Client: The target is a bacterial MmcQ/YjbR family DNA-binding protein.

Target sequence: MTAEEFRRLALGLPGACEGAHLGHADFRVGGRIFATLGWPEEGFAMVKLAPEEQEMYRSIDPAAFVPVKGAWGRRGATQVRLPLAASASVHGALSAAWRRAAPRPASRGAGAREGKV

Starting nanobody: QVQLQESGGGLVQAGGSLRLSCTTSGFTSSDSIDSWFRQAPGEEREFVGAIIVRVNGTDYADSVKGRFTISRDNAKNTFYLQMNSLKTEDTAVYYCAKLVFYYSSGRGRAKLYWGQGTQVTVSS

Folding the sequences together gives this model.
């Protein structure tokens, strides 16, 4: 997957917008960052997953999905090696990260769910 | 109560086929990753394949690509692993797993559920 494909998938999520910090693109929903692009270098992205989500994607493709070093990685922050990653898996990881960051929809009564299971 | 139950395991000759089922109940969210893992004696659990429901995508371990296929039947709350061209190295306990996405306190969350496992033995 290319950086431009990653950007397109990220910006295609409801309410997503692109920002930047220290010269690297980031993607936000409701003011919260859910993904970044181009850090630590070209060919990399990062998705902010829960630890359970990170473990699933590591299990799916350990070469493409690698925890960020340190406490941030232990909390679920996951690097994505874009040239190695399958499009379906990256799209799924982006959707998961977005879901965690997104506030409840403005039309909350129209299908939002309380925590179950 | 939430349940995942594997079925369809057994003994099969090399080159044969087998279909595993993971029957689910008690889930209120359809937004999930439905997956299969396996564990051979003395080895770590390894990924076999997954359906990423939100994006309608699939991914497979290289060792099973072209031989194994995952599918779902939402009407039966069941997902499957069709295993063809089985080899002796496919012998393992197979586990289904479901990573379910939901909202709690206005935020997206996820929880991972595992089945109990079913034995698949491929004899030469």
């Amino acid at each position: 997957m290319t950086a431009e494909e990653f950007r397109r998938l990220a910006l295609g999520l409801p309410g997503a917008c692109e920002g930047a910090h220290l010269g690297h693109a980031d993607f936000r929903v409701g003011g919260r960052i859910f993904a970044t692009l181009g850090w630590p270098e070209e060919g990399f992205a990062m998705v902010k997953l829960a630890p359970e989500e990170q473990e699933m994607y590591r299990s799916i493709d350990p070469a493409a999905f690698v925890p960020v070093k340190g406490a941030w990685g232990r909390r679920g922050a996951t690097q994505v090696r874009l040239p190695l990653a399958a499009s379906a898996s990256v799209h799924g990881a982006l959707s998961a990260a977005w879901r965690r960051a997104a506030p409840r929809p403005a039309s909350r009564g129209a299908g939002a769910r309380e925590g179950k299971v | 109560q939430v349940q995942l139950q594997e079925s369809g395991g057994g003994l099969v000759q090399a080159g044969g086929s087998l279909r595993l089922s993971c029957t689910t109940s008690g889930f209120t969210s359809s937004d999930s990753i439905d997956s299969w893992f396996r564990q051979a004696p003395g080895e770590e659990r390894e990924f076999v394949g997954a359906i990423i429901v939100r994006v309608n995508g699939t991914d497979y371990a290289d060792s099973v690509k072209g031989r194994f296929t995952i599918s779902r039947d939402n009407a039966k709350n069941t997902f499957y692993l069709q295993m063809n061209s089985l080899k002796t190295e496919d012998t393992a306990v197979y586990y289904c797993a479901k990573l379910v996405f939901y909202y709690s306190s206005g935020r997206g969350r996820a929880k991972l559920y595992w089945g109990q496992g079913t034995q698949v033995t491929v004899s030469s």

Consultant: Every structure and every effect on binding here is computed, not measured.

Client: What does S104G/G106S do? Numbering sequentially along each chain, the binder's Ser104 in CDR3 has no stable partner, and its Gly106 just grazes target Arg104.

Consultant: Predicted affinity is essentially unchanged, so the start remains the running best. Gly104 finds no partner either, and Ser106 keeps the same faint contact.

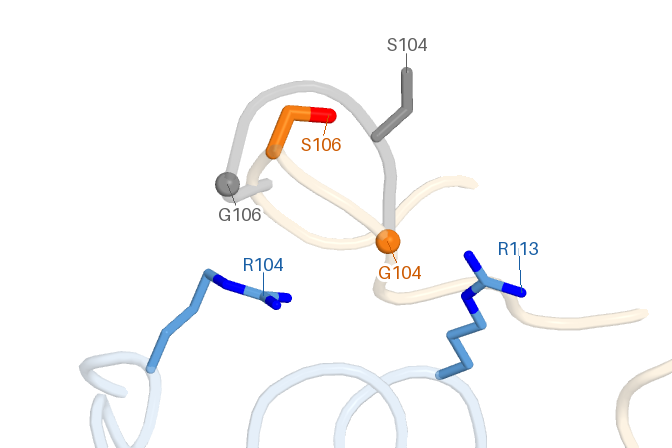
S104G/G106S near target Arg104 and Arg113, with the old binder overlaid on the new pose, old side chains gray, new ones orange and target residues blue. Throughout, dashed lines are the polar contacts of just the one model drawn; the discussion ignores those that don't recur across predictions.

Client: And V55Y? Val55, in CDR2, rests against His91 and Gly92 on a target helix.

Consultant: Predicted affinity decreases sharply, and no reliable pose emerges. A compact valine can lie close to the helix where glycine leaves it exposed, while tyrosine is probably too large.

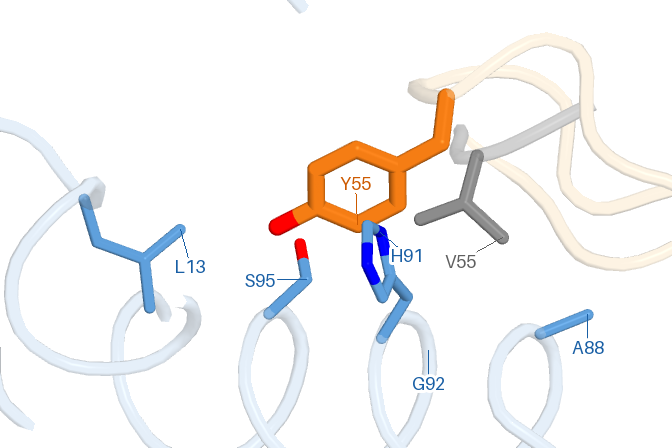
V55Y with target Ala88, His91, Gly92 and Ser95.

Client: How about S35N/R54K? The binder's Ser35 brushes target Met56, and its Arg54 lies on target Ser95, close to the similarly charged Arg99.

Consultant: This variant scores far below the running best. Its placement is uncertain, so contacts cannot explain the loss or tell the two swaps apart.

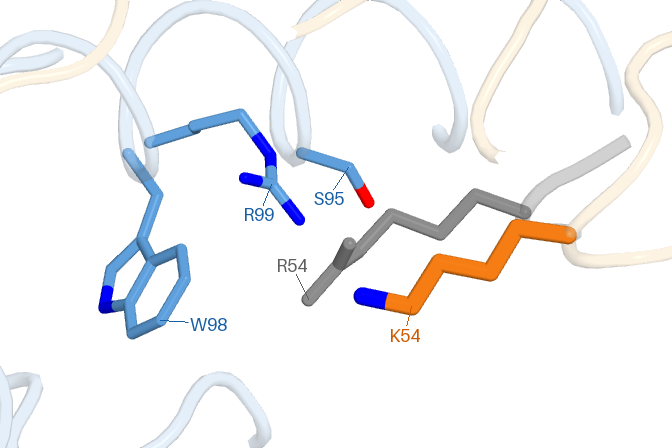
R54K overlaid on the earlier design's pose, with target Ser95, Trp98 and Arg99.

Client: What about A110G? Ala110, in CDR3, sits against target Glu53.

Consultant: Predicted affinity increases greatly, and this becomes the running best. Gly110 hydrogen-bonds to target Glu53 through its backbone. The binder's Leu112 gains a backbone hydrogen bond to target Glu52, while its Leu99 stops packing on that glutamate. Removing the methyl group probably lets the main chain settle against this acidic stretch of helix.

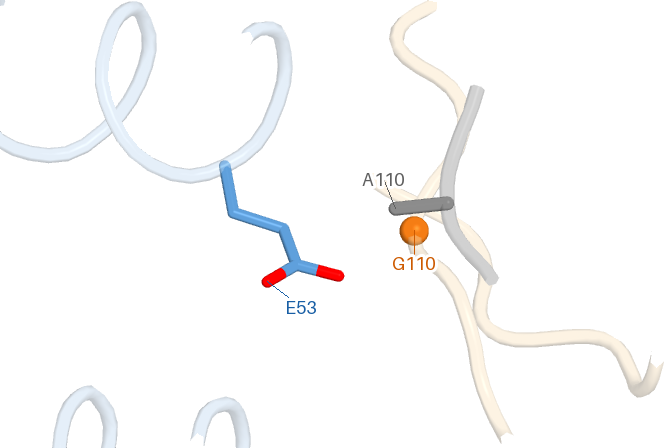
A110G beside target Glu53.

Client: With Gly110 carried forward, what does V55I/G57I do? In CDR2, Val55 meets target His91 and Gly92, and Gly57 only skims target Ala88.

Consultant: It is a much poorer predicted binder. Ile55 keeps target His91 but loses Gly92, and Ile57 hardly reaches that histidine. Some packing appears elsewhere, but the losses include the bond from binder Leu112 to target Glu52. Extra bulk at either position may disturb the wider fit.

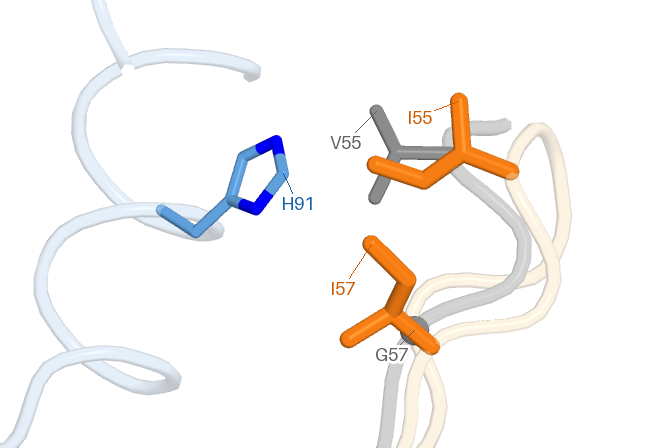
V55I/G57I near target His91, with the old binder overlaid on the new pose.

Client: And A97V/R107W? Binder Ala97 lightly touches target Met56. Binder Arg107 lies against target Arg32 and Arg100, despite their shared charge, and hydrogen-bonds to the backbone of target Ala102.

Consultant: The pair underperforms badly in silico. Val97 stays marginal. Trp107 covers target Arg32, Arg100, Ala101 and Ala102 but lacks the hydrogen bond, and binder Tyr103 loses its packing on target Pro105. Those losses may matter, though this variant cannot separate the swaps.

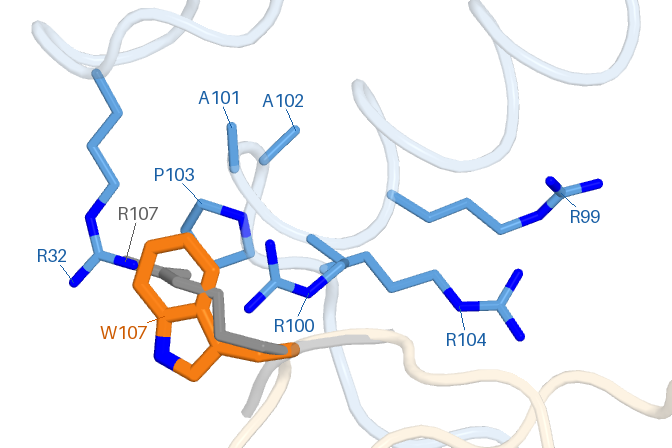
R107W among target Arg32, Arg100, Ala101 and Ala102.

Client: What happens with V55L/R107G? That changes the binder's valine on target His91 and Gly92, and its arginine bonded to target Ala102.

Consultant: Predicted affinity decreases steeply. The pose shifts, leaving Leu55 only brushing target His91 and Ser95, and Gly107 faintly touching target Arg99, Arg100 and Ala102. The binder's Phe37 also comes off target Met56. Two supports seem to loosen together.

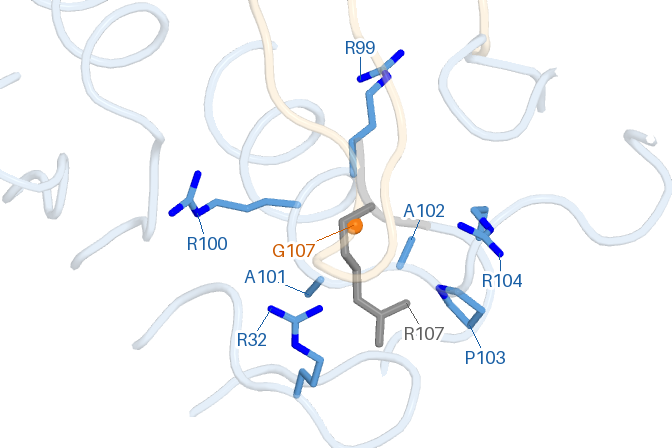
R107G with target Arg32, Arg99, Arg100 and Ala102.

Client: How does G108W/K111R fare? Binder Gly108 shares a backbone-to-backbone hydrogen bond with target Arg99, and binder Lys111 just reaches target Glu52.

Consultant: It scores far below the running best, with no dependable pose. Tryptophan may not fit where the two backbones approach so closely, although the arginine could also contribute.

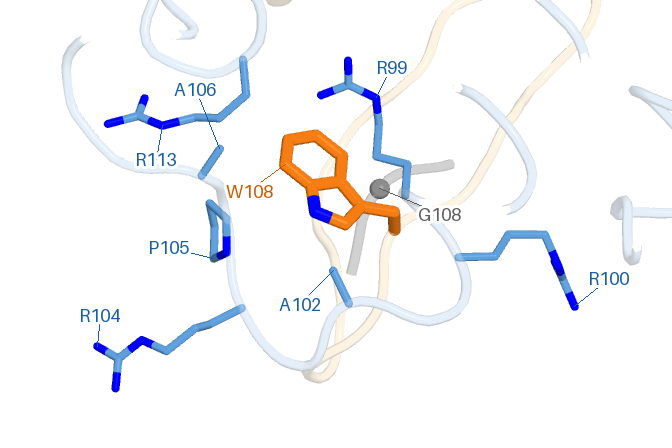
G108W with target Arg99, Arg100, Arg104 and Pro105.

Client: And F101I/Y102L in CDR3? Phe101 nestles among target Glu53, Ala96 and Arg99, while Tyr102 grazes target Ala112 and Glu114.

Consultant: That makes a far poorer predicted binder. Ile101 retains only target Arg99, and Leu102 has no lasting contact. The phenyl ring probably bridges two target helices in a way the shorter isoleucine cannot, but that swap is not isolated here.

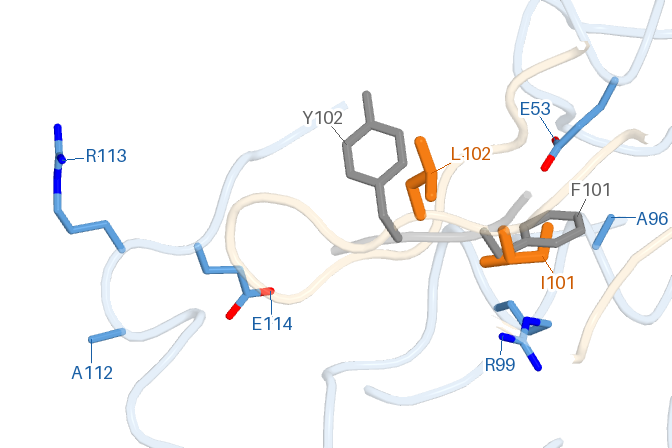
F101I/Y102L with target Glu53, Ala96, Arg99, Ala112 and Glu114.

Client: What about F101Y/Y103Q? It changes that same bridging phenylalanine, plus binder Tyr103, which lies on target Arg104 and Pro105.

Consultant: Predicted affinity decreases greatly, and the binder cannot be placed reliably. The added hydroxyl may be hard to accommodate between the helices, or glutamine may be a poor substitute for a ring against proline.

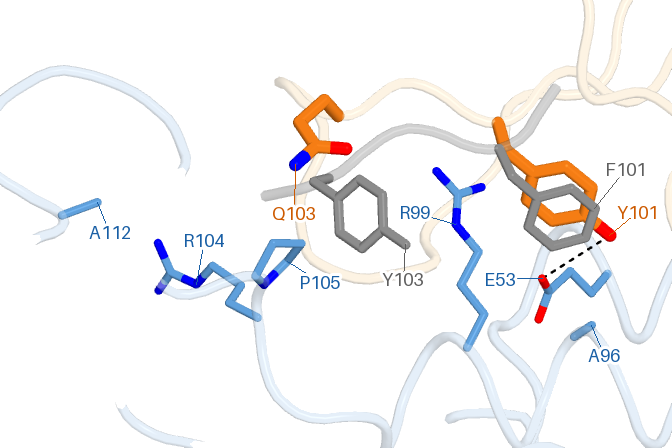
F101Y/Y103Q with target Glu53, Ala96, Arg99, Arg104 and Pro105.

Client: What does L112F do? Binder Leu112 packs against target Glu55 and bonds through its backbone to target Glu52.

Consultant: In silico it underperforms by a wide margin, without a trustworthy pose. Phenylalanine offers the same backbone, so the likely trouble is its larger, rigid ring keeping the loop away from the helix.

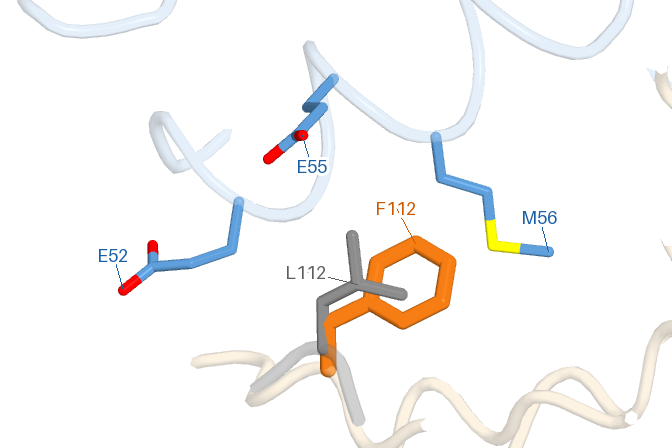
L112F beside target Glu52, Glu55 and Met56.

Client: And R107W alone, replacing the binder's arginine that touches target Arg32 and Arg100 and bonds to Ala102?

Consultant: It scores far below the running best, so this swap is harmful even without A97V. This time the pose is unresolved. Since variants with either tryptophan or glycine lose, arginine's reach and hydrogen bonding plausibly outweigh the nearby positive charge.

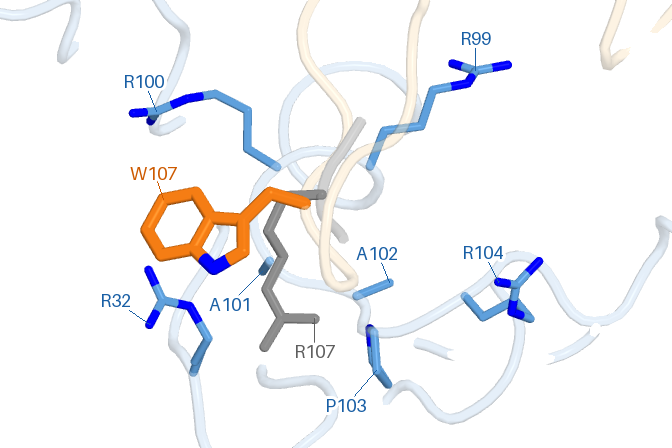
R107W with target Arg32 and the stretch from Arg99 to Arg104.

Client: How about G108Y, at the binder glycine whose backbone pairs with that of target Arg99?

Consultant: The result is a much poorer predicted binder with no well-defined pose. Together with the tryptophan variant at this position, it suggests there is too little room for an aromatic ring.

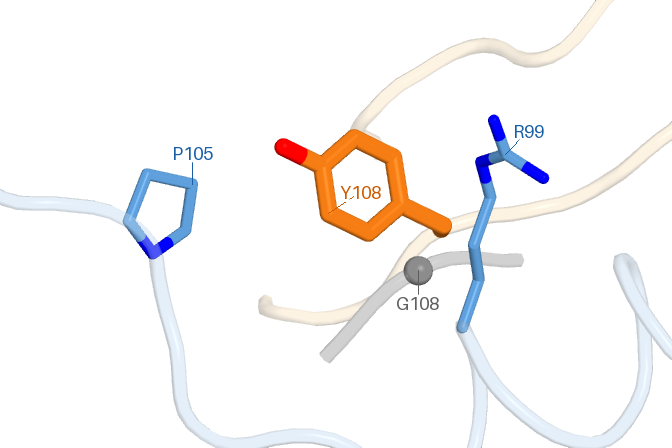
G108Y near target Arg99 and Pro105.

Client: And S32T/G108S? Ser32, in CDR1, has no regular contact with the target, and binder Gly108 has that backbone bond to target Arg99.

Consultant: This variant outperforms the running best in silico and takes its place. Ser108 packs against target Arg99 in place of the backbone bond, Thr32 still has no partner, and binder Ile52 leaves target Ala88. A small side chain may add contact where rings cannot fit, but threonine could also help indirectly, so the credit belongs to the pair.

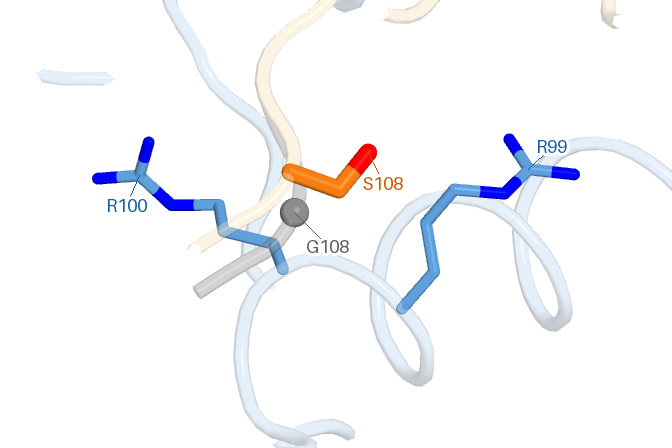
G108S beside target Arg99 and Arg100.

Client: Keeping those two swaps as well, what does Y103D do to the binder tyrosine lying on target Arg104 and Pro105?

Consultant: Predicted affinity decreases sharply. Asp103 finds no stable partner, and binder Gly106 loses its backbone bond to target Arg104, although binder Tyr102 gains packing and a hydrogen bond with target Arg99. Even near arginines, a negative charge apparently cannot replace the ring's packing.

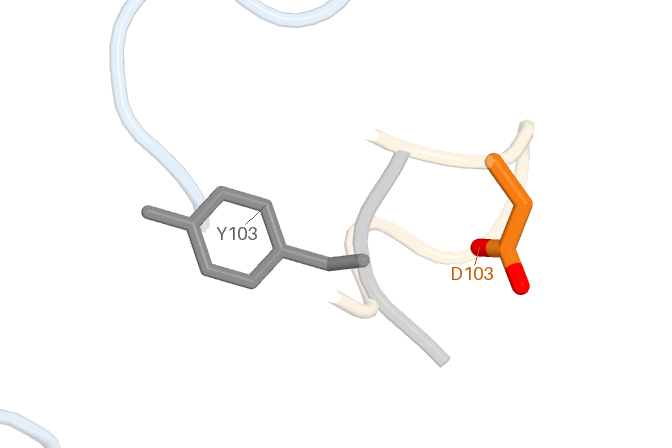
Y103D, with the old binder overlaid on the new pose and no target residue close enough to draw.

Client: What about L99N? Leu99, in CDR3, contacts target Glu53 and Met56.

Consultant: It underperforms heavily in silico, and no convincing pose forms. Leucine offers the methionine a hydrophobic surface, which the polar asparagine probably cannot supply.

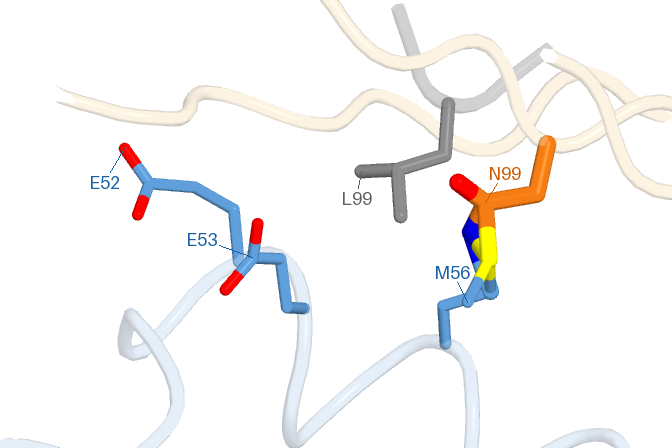
L99N with target Glu52, Glu53 and Met56.

Client: And R54L/Y103D? Binder Arg54 now lies against target Arg99, positive beside positive, and binder Tyr103 rests on target Arg104 and Pro105.

Consultant: The pair scores far below the running best. The binder shifts, Leu54 only skims target Ser95 and Arg99, and Asp103 is again unpartnered. Binder Val55 also loses target Gly92. Y103D is already costly alone, so leucine's own effect is unclear, but removing the like charge brings no rescue.

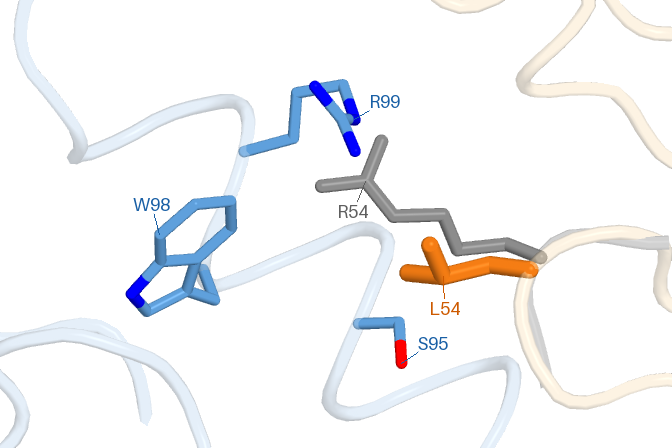
R54L near target Ser95, Trp98 and Arg99.

Client: How does I33F/Y103W fare? Ile33, in CDR1, sits on target Met56 and Tyr57, and binder Tyr103 on target Arg104 and Pro105.

Consultant: It is a far poorer predicted binder, and its pose is uncertain. Both swaps enlarge side chains that are already in contact, so crowding at either site is plausible.

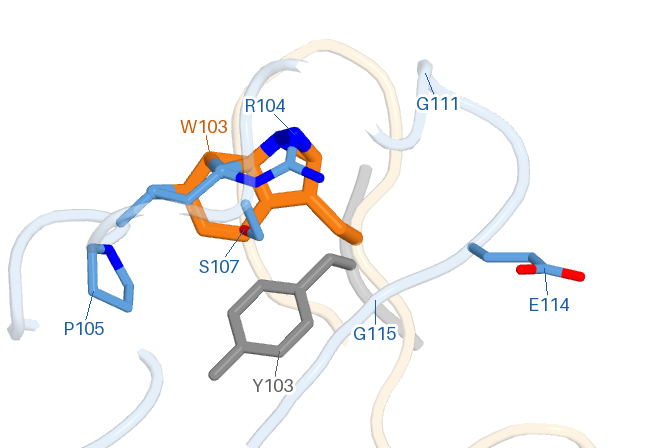
Y103W with target Arg104, Pro105 and nearby residues.

Client: Which design is best overall?

Consultant: The one carrying S32T/G108S/A110G, which scores far above the start and has a confidently predicted interface.

Its sequence: QVQLQESGGGLVQAGGSLRLSCTTSGFTSSDTIDSWFRQAPGEEREFVGAIIVRVNGTDYADSVKGRFTISRDNAKNTFYLQMNSLKTEDTAVYYCAKLVFYYSSGRSRGKLYWGQGTQVTVSS

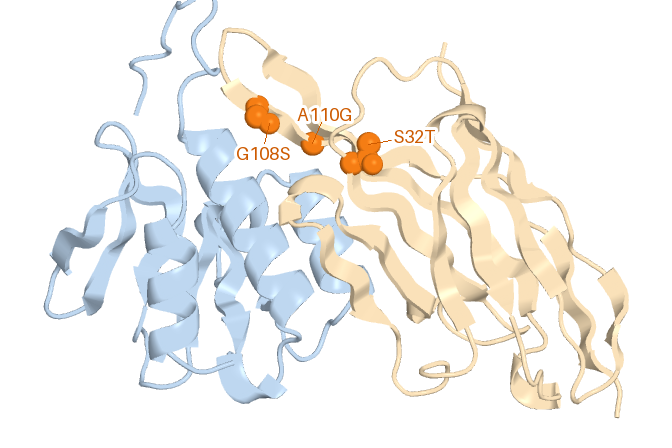
The whole final complex, with the target pale blue, the binder pale orange and side chains that differ from the start as orange spheres.

Client: So what does this target want from a binder?

Consultant: Along the target helix from Glu52 to Ile60, the predictions favor a close backbone approach, with binder Gly110 and Leu112 hydrogen-bonding to the first two glutamates. They also favor hydrophobic cover from the binder's Ile33 and Leu99, alongside its framework Phe37 and Phe47. Against the target's His91 to Arg100 helix, they favor a compact Val55 and a bridging Phe101 on the binder, whose Asp31 forms a salt bridge with target Arg99.

For the target loop from Ala102 to Pro105, the preferred binder residues are Tyr103 for ring packing and Arg107 for its hydrogen bond, with a small residue at 108, best as serine paired with Thr32. The predictions argue against extra bulk at binder positions 55 and 112, rings at 108, asparagine at 99 and aspartate at 103. They also caution against removing an arginine merely because it sits near another.